# A nanobody against ribonuclease VapC11

A phenylalanine on a helix of VapC11, a ribonuclease from Actinomycetes, offered its aromatic ring to both CDR1 and CDR3 of the starting nanobody.

Target sequence: MILIDTSAWVEYFRATGSIAAVEVRRLLSEEAARIAMCEPIAMEILSGALDDNTHTTLERLVNGLPSLNVDDAIDFRAAAGIYRAARRAGETVRSINDCLIAALAIRHGARIVHRDADFDVIARITNLQAASFR

Starting nanobody sequence: EVQLLESGGGLVQPGGSLRLSCAASGFTFSDYIMSWVRQAPGKGPEWVSGINPEGNITYYAASVKGRFTISRDNSKNTLYLQMNSLRAEDTAVYYCARLVLKDNRFYLDPRGQGTLVTVSS

Co-folded model of the target and the binder:
Amino acid sequence: MILIDTSAWVEYFRATGSIAAVEVRRLLSEEAARIAMCEPIAMEILSGALDDNTHTTLERLVNGLPSLNVDDAIDFRAAAGIYRAARRAGETVRSINDCLIAALAIRHGARIVHRDADFDVIARITNLQAASFR
Amino acid sequence: EVQLLESGGGLVQPGGSLRLSCAASGFTFSDYIMSWVRQAPGKGPEWVSGINPEGNITYYAASVKGRFTISRDNSKNTLYLQMNSLRAEDTAVYYCARLVLKDNRFYLDPRGQGTLVTVSS
């Protein structure tokens, strides 16, 4: 399963032509069966909707993908561990939500496609499989 | 200049069919998620359907699923809505719109005058 982070989704939605936008388009065209969503990413996307019609549009898009569940007994504590491990290694993760996304991706064996330096940091200190399109 | 031109509306009896078209210009049509939105008299806009840039992923409001089919032809810069089994409740002005992300905010961006669909005995 491939998890597309919000930073790559944003490039696709903006229609920027960046390497991240091109990769998201390729994945949705050629590997659609491998694409998953998760609630922490959906939260970031849906929070950007200006009105109810836009929110409904984005909800259908998000809900049209298989969801990798968050396990509230495991993932939040694992995310805290990732954040602390980065700090101990002299690195900074700017978003705790990125630690949560990474924790659930590792648990599900999913690969993250992203344009966010946080996942580069996390991948250096964990088993996270990440593909950066910065 | 971004332009969207809707056509294909008209008067039809319940159970009938219509096909709407939306001709796009002034932007790279094949890069955008597109939607149909409708506005019934005296009501706010209602999202109807959406389609990804490649045309292989489609979405529908519950009220139209199974009756309406969205499609696109990127070589003709045209969006379509096939409407079957029409009901009185489908009476509205239909607009096509791009999904736009600007300043970290998402919105649907209709630009045309719309096309009127009237479903009446």

Numbering is sequential along each chain and follows no antibody scheme. The phenylalanine was target Phe13. Elsewhere in the site, target Arg25 paired with acidic residues of CDR1 and CDR2, while framework Trp47 of the nanobody lay along the target helix running through Asn53 and Arg60.

Nothing here was measured: every structure was predicted, and every effect on binding was computed from a model's assessment of the interface. Each round mutated the best design so far, called the parent, and was compared with it.

## Hydrophobic contacts of CDR3 and CDR2

Round 1 introduced L108W in CDR3, which was computed to be strongly unfavorable. Leu108 had rested against target Asn53 and made a backbone hydrogen bond to target Thr54. With tryptophan there, the nanobody could not be placed reliably. The indole may have been too large for the space beside this helix, and the parent was kept.

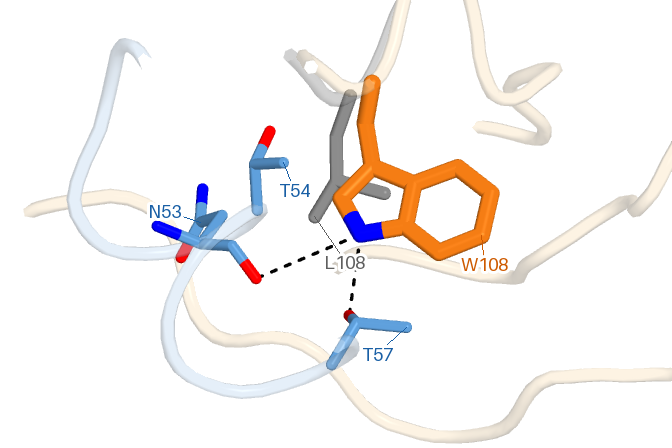
L108W is shown with target Asn53, Thr54 and Thr57, with the old side chain in gray, the new one in orange and the target residues in blue. Each close-up shows one of several predicted models, with close polar atoms joined by dashes; some don't hold up in repeat predictions, and the text doesn't count them.

Round 2 made I57F in CDR2, and the modelled interaction became much stronger. Isoleucine had reached only target Leu28, whereas phenylalanine also reached Ala32, a turn further along the same helix. The broad ring probably covered this nonpolar patch more fully. The variant became the parent.

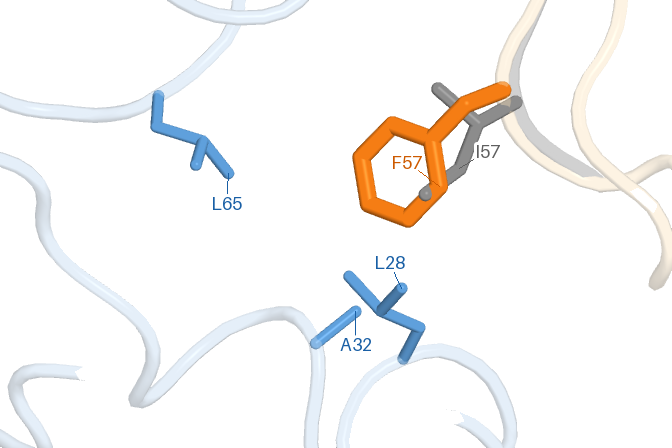
I57F is shown with target Leu28, Ala32 and Leu65.

## CDR3 beside target Arg14

Round 3 combined L101A/N104R in CDR3, leaving predicted binding about the same. Alanine kept the leucine's contacts with target Phe13 and Arg14 but fell short of Val10. Arg104 exchanged the asparagine's hydrogen bond to target Arg14 for a salt bridge with target Glu44 and contact with Thr6. Binder Leu99 also met target Phe13, while binder Asp31 left target Ala15. Gains and losses may have cancelled, and the pair was not adopted.

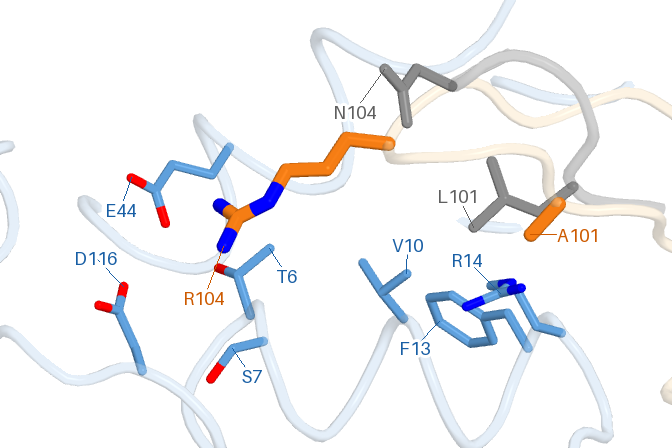
L101A/N104R is shown with target Thr6, Val10, Phe13, Arg14 and Glu44.

In round 4, D103G in CDR3 was predicted to be harmless but no help. Asp103 had lacked a stable partner on the target. Glycine made a backbone hydrogen bond to target Arg14, but binder Asn104 lost its own bond to that residue, apparently an even exchange. Binder Phe57 also gained contact with target Leu65. The parent stood.

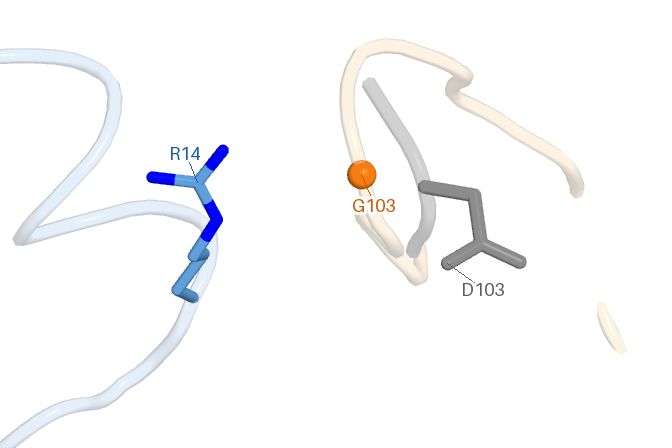
D103G is shown with target Arg14.

## The surface around target Tyr12, Phe13 and Arg25

Round 5 placed P53Y in CDR2, and the variant was predicted to bind much more weakly. Like proline, tyrosine leaned against target Tyr12, and it added a hydrogen bond to that residue's backbone, although binder Glu54 lost its packing against target Arg25. These contacts hardly explain so large an effect. Proline's compact, rigid ring may have suited the shape of the loop, and it was retained.

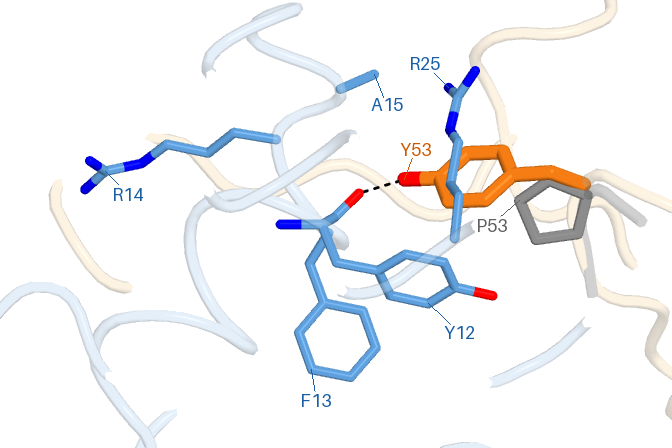
P53Y is shown with target Tyr12, Phe13 and Arg25.

Round 6 spread I33L/E54D/F57I/N104R across all three CDRs, with essentially no change in the modelled interaction. Position 33 left target Phe13 and only grazed Leu61, while binder Leu99 took up contact with that phenylalanine. The shorter Asp54 preserved the salt bridge to target Arg25 but not the hydrogen bond to Tyr12. Ile57 gave up target Ala32, and Arg104 merely brushed target Gly48, forming no salt bridge. The contacts do not explain why these losses were tolerated. The parent was unchanged.

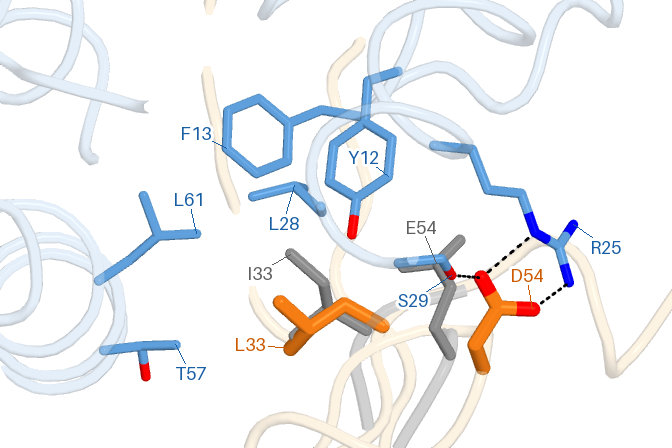
E54D and I33L are shown with target Tyr12, Phe13, Arg25 and Leu61.

Round 7 tested L101A alone, which was computed to be unfavorable and was set aside. Alanine again lost target Val10, and binder Asn104 lost its hydrogen bond to target Arg14. New contacts from binder Leu99 to target Phe13 and from binder Phe106 to target Val10 apparently did not compensate. Round 3 differed only by N104R, so the arginine seems to have offset the cost of alanine there, plausibly through its salt bridge.

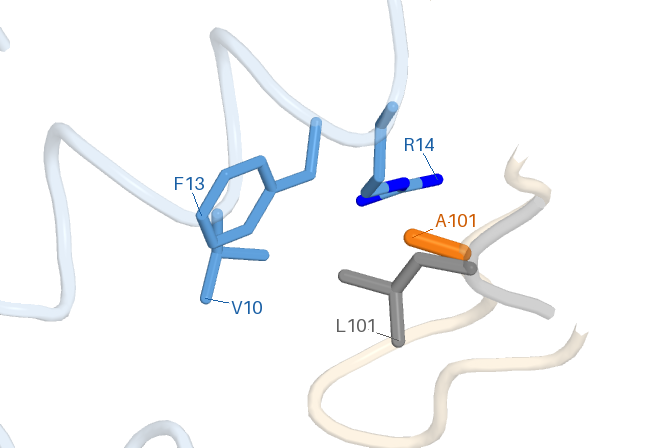
L101A is shown with target Val10, Phe13 and Arg14.

## Contacts with target Ala15 and Arg60

Round 8 brought together D31S/Y32G/Y59S/L108D, making the nanobody far less likely to bind, by the model. In the parent, Asp31 and Tyr32 of CDR1 had touched target Ala15, with Asp31 also pairing with target Arg25. Tyr59 of CDR2 had covered target Arg60 and Leu61, and Leu108 had met target Asn53 and Thr54. The variant gave no dependable binding geometry and was dropped. Removing aromatic surface and altering charges could both have mattered, but no single mutation could be blamed.

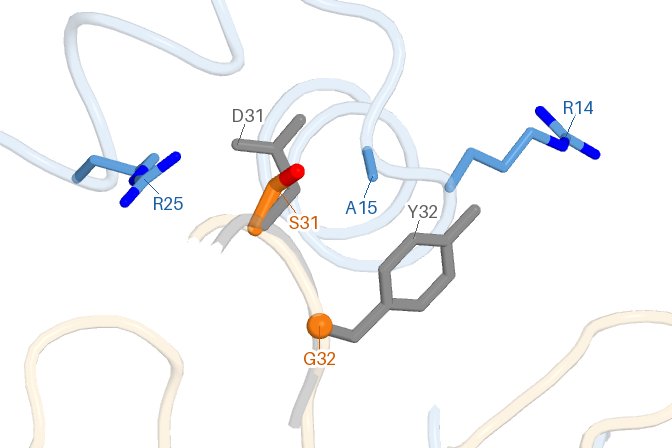
D31S and Y32G are shown with target Arg14, Ala15 and Arg25, with the variant laid onto the parent's pose.

Round 9 paired Y59E in CDR2 with R105L in CDR3, and the modelled interaction became much weaker. Glutamate stayed against target Arg60 but formed no salt bridge and lost Leu61. Position 105 skimmed target Gly48 and Leu50 both before and after, while binder Leu101 lost target Phe13. Loss of the tyrosine ring is a plausible cause, though it was not isolated. Placing an acid beside an arginine did not guarantee an ion pair, and the parent remained.

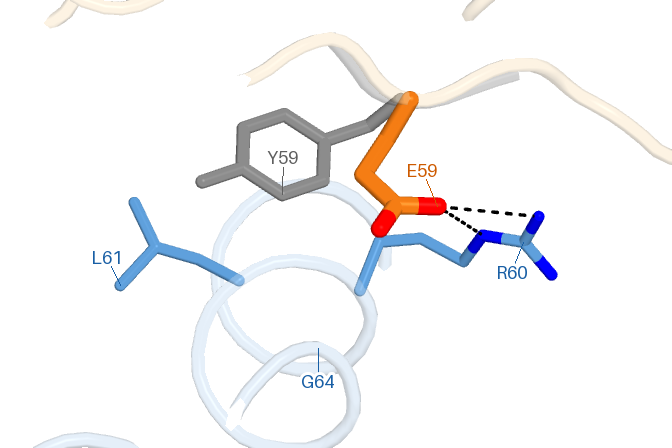
Y59E is shown with target Arg60, Leu61 and Gly64.

## CDR3 between target Phe13 and the Leu50 loop

In round 10, L101R was predicted to be very harmful. Leucine had nestled among target Val10, Phe13 and Arg14, and the arginine variant could not be docked with confidence. A long, positively charged side chain probably suited neither the nonpolar surface nor the like charge of target Arg14. The mutation was discarded.

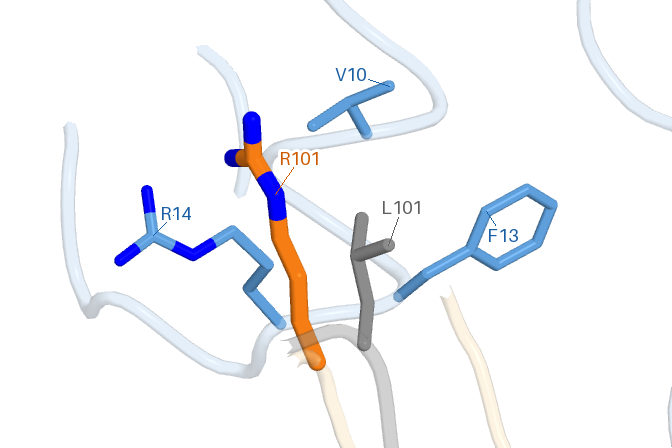
L101R is shown with target Val10, Phe13 and Arg14.

Round 11 introduced P53F/F57I/Y107T/L108F, a set computed to be strongly unfavorable. In the parent, Pro53 had contacted target Tyr12, Phe57 target Leu28 and Ala32, Tyr107 target Leu50, and Leu108 target Asn53 and Thr54. The new complex was too uncertain for its contacts to be read. Aromatic rings at binder positions 53 and 108 echoed rounds 5 and 1, suggesting crowding without establishing it. The set was not carried forward.

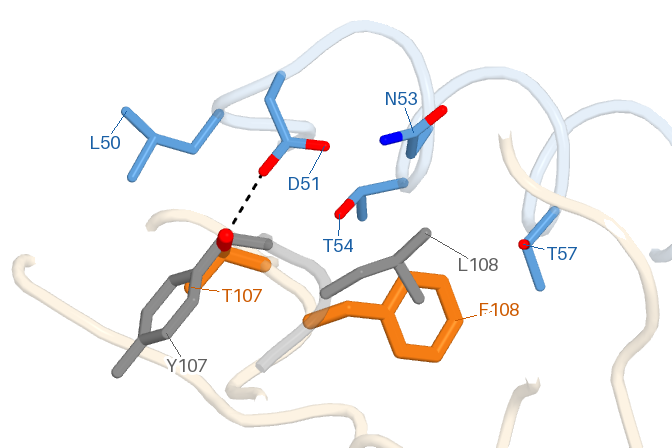
L108F and Y107T are shown with target Leu50, Asn53 and Thr54.

Round 12 made E54D/F57I/K102E/F106I, giving a variant predicted to bind far more weakly. Phe106 had occupied a hollow lined by target Phe13, Ile45, Gly48 and Leu58. Isoleucine preserved the main-chain hydrogen bonds to target Gly48 and Leu50 but lost Ile45 and met Thr54 instead. Asp54 still paired with target Arg25, Ile57 lost target Ala32, and position 102 remained without a lasting contact. Because E54D and F57I had been tolerated in round 6, suspicion falls on a poorer fit of the branched Ile106, although the backgrounds differed. The parent was kept.

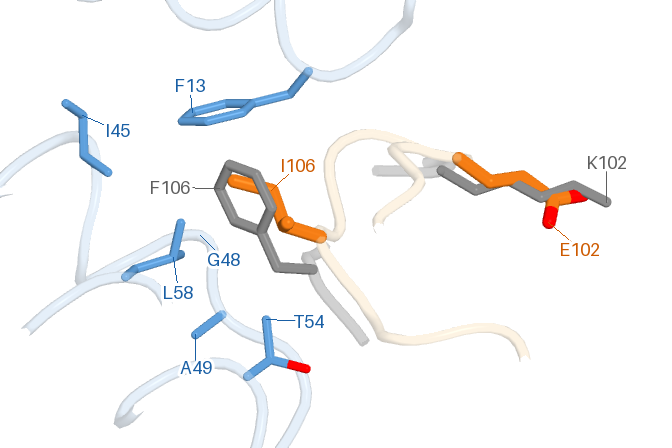
F106I and K102E are shown with target Phe13, Ile45, Gly48 and Leu58.

Round 13 changed a continuous stretch of CDR3 with L101A/K102E/D103G/N104R, which was predicted to be helpful. As in round 3, Ala101 kept target Phe13 and Arg14, and Arg104 left target Arg14 to contact Thr6 and form a salt bridge with Glu44. Binder Leu99 reached target Phe13, and binder Phe106 picked up target Val10, which position 101 had released.

Only K102E/D103G distinguished this variant from that of round 3, yet Glu102 made no persistent contact and Gly103 scarcely reached target Val10. Their contribution was probably indirect, perhaps through altered loop charge or the backbone freedom of glycine. All four mutations entered the parent.

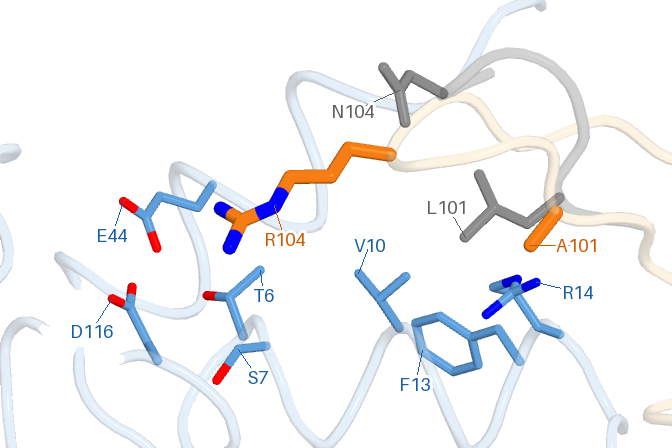
N104R and L101A are shown with target Thr6, Val10, Phe13, Arg14 and Glu44.

## Contacts with target Arg25 and Leu50

Round 14 joined E54G in CDR2 to Y107S in CDR3, and the variant was predicted to bind more tightly. In this parent, Glu54 had hydrogen-bonded to target Tyr12 and lain against Arg25 without a salt bridge. Glycine only grazed target Ser29, but binder Asp31 and Pro53 now packed against target Arg25, and binder Ile33 reached target Tyr12. Ser107 preserved the tyrosine's contact with target Leu50. Removing bulk may have let neighboring residues settle closer, though neither mutation was tested alone. Both were carried forward.

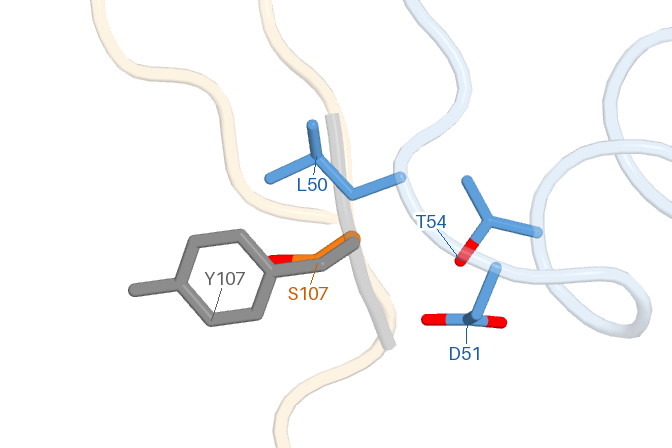
Y107S is shown with target Leu50, Asp51 and Thr54.

Round 15 tried D31L/F57I, in CDR1 and CDR2, and the pair was computed to be neutral. Leu31 lost the salt bridge to target Arg25 but still lay against that residue and also reached Ala15. Ile57 kept target Leu28 while losing Ala32 and Leu65. Given round 2, either the new packing at position 31 compensated or the ring mattered less in this background. The parent was retained.

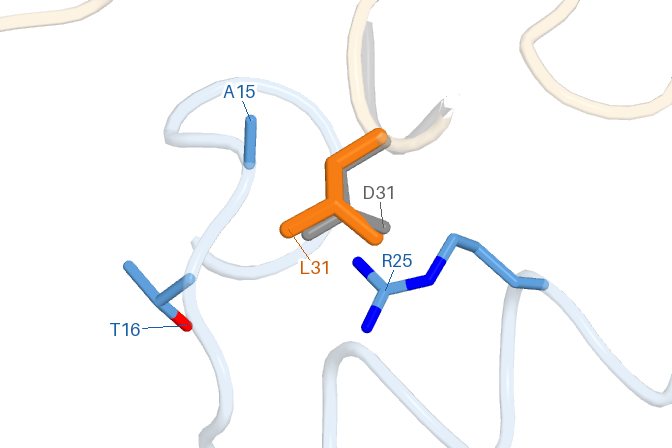
D31L is shown with target Ala15, Thr16 and Arg25.

## The whole interface

The best design came from round 14. It carried E54G/I57F/L101A/K102E/D103G/N104R/Y107S and was predicted to bind far more tightly than the starting nanobody, with a confidently modelled interface.

Final nanobody sequence: EVQLLESGGGLVQPGGSLRLSCAASGFTFSDYIMSWVRQAPGKGPEWVSGINPGGNFTYYAASVKGRFTISRDNSKNTLYLQMNSLRAEDTAVYYCARLVAEGRRFSLDPRGQGTLVTVSS

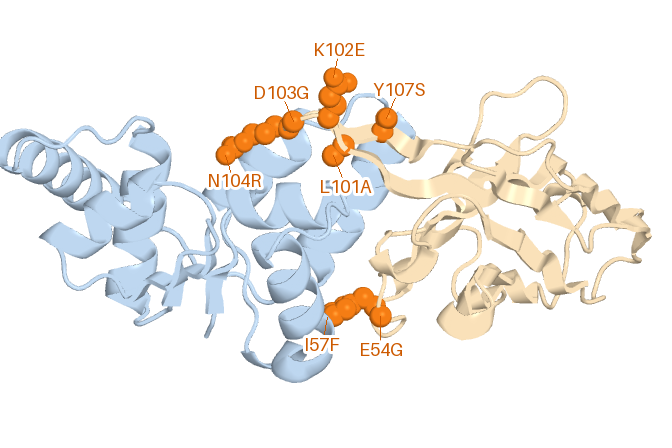
The final complex is shown with the target in pale blue, the nanobody in pale orange and the side chains that differ from the start as orange spheres.

The predictions favored a binder that surrounded target Phe13 with nonpolar side chains, supplied here by Ile33, Leu99, Ala101 and Phe106, the last also pairing its backbone with target Gly48 and Leu50. Binder position 101 suited leucine, or alanine when Arg104 reached target Glu44, and that pair did best alongside Glu102 and Gly103. Phenylalanine at binder position 57 was favored over target Leu28 and Ala32, although isoleucine was tolerated in some combinations. Framework Trp47, which was never varied, and binder Tyr59 laid aromatic surface along the helix bearing target Arg60. Target Arg25 accepted packing as well as charge pairing, and small residues at binder positions 54 and 107 were favored together.

The predictions argued most directly against bulky aromatics in place of binder Pro53 or Leu108, and against arginine at position 101. With less certainty, because other mutations accompanied them, they also disfavored removing the rings of binder Tyr59 and Phe106.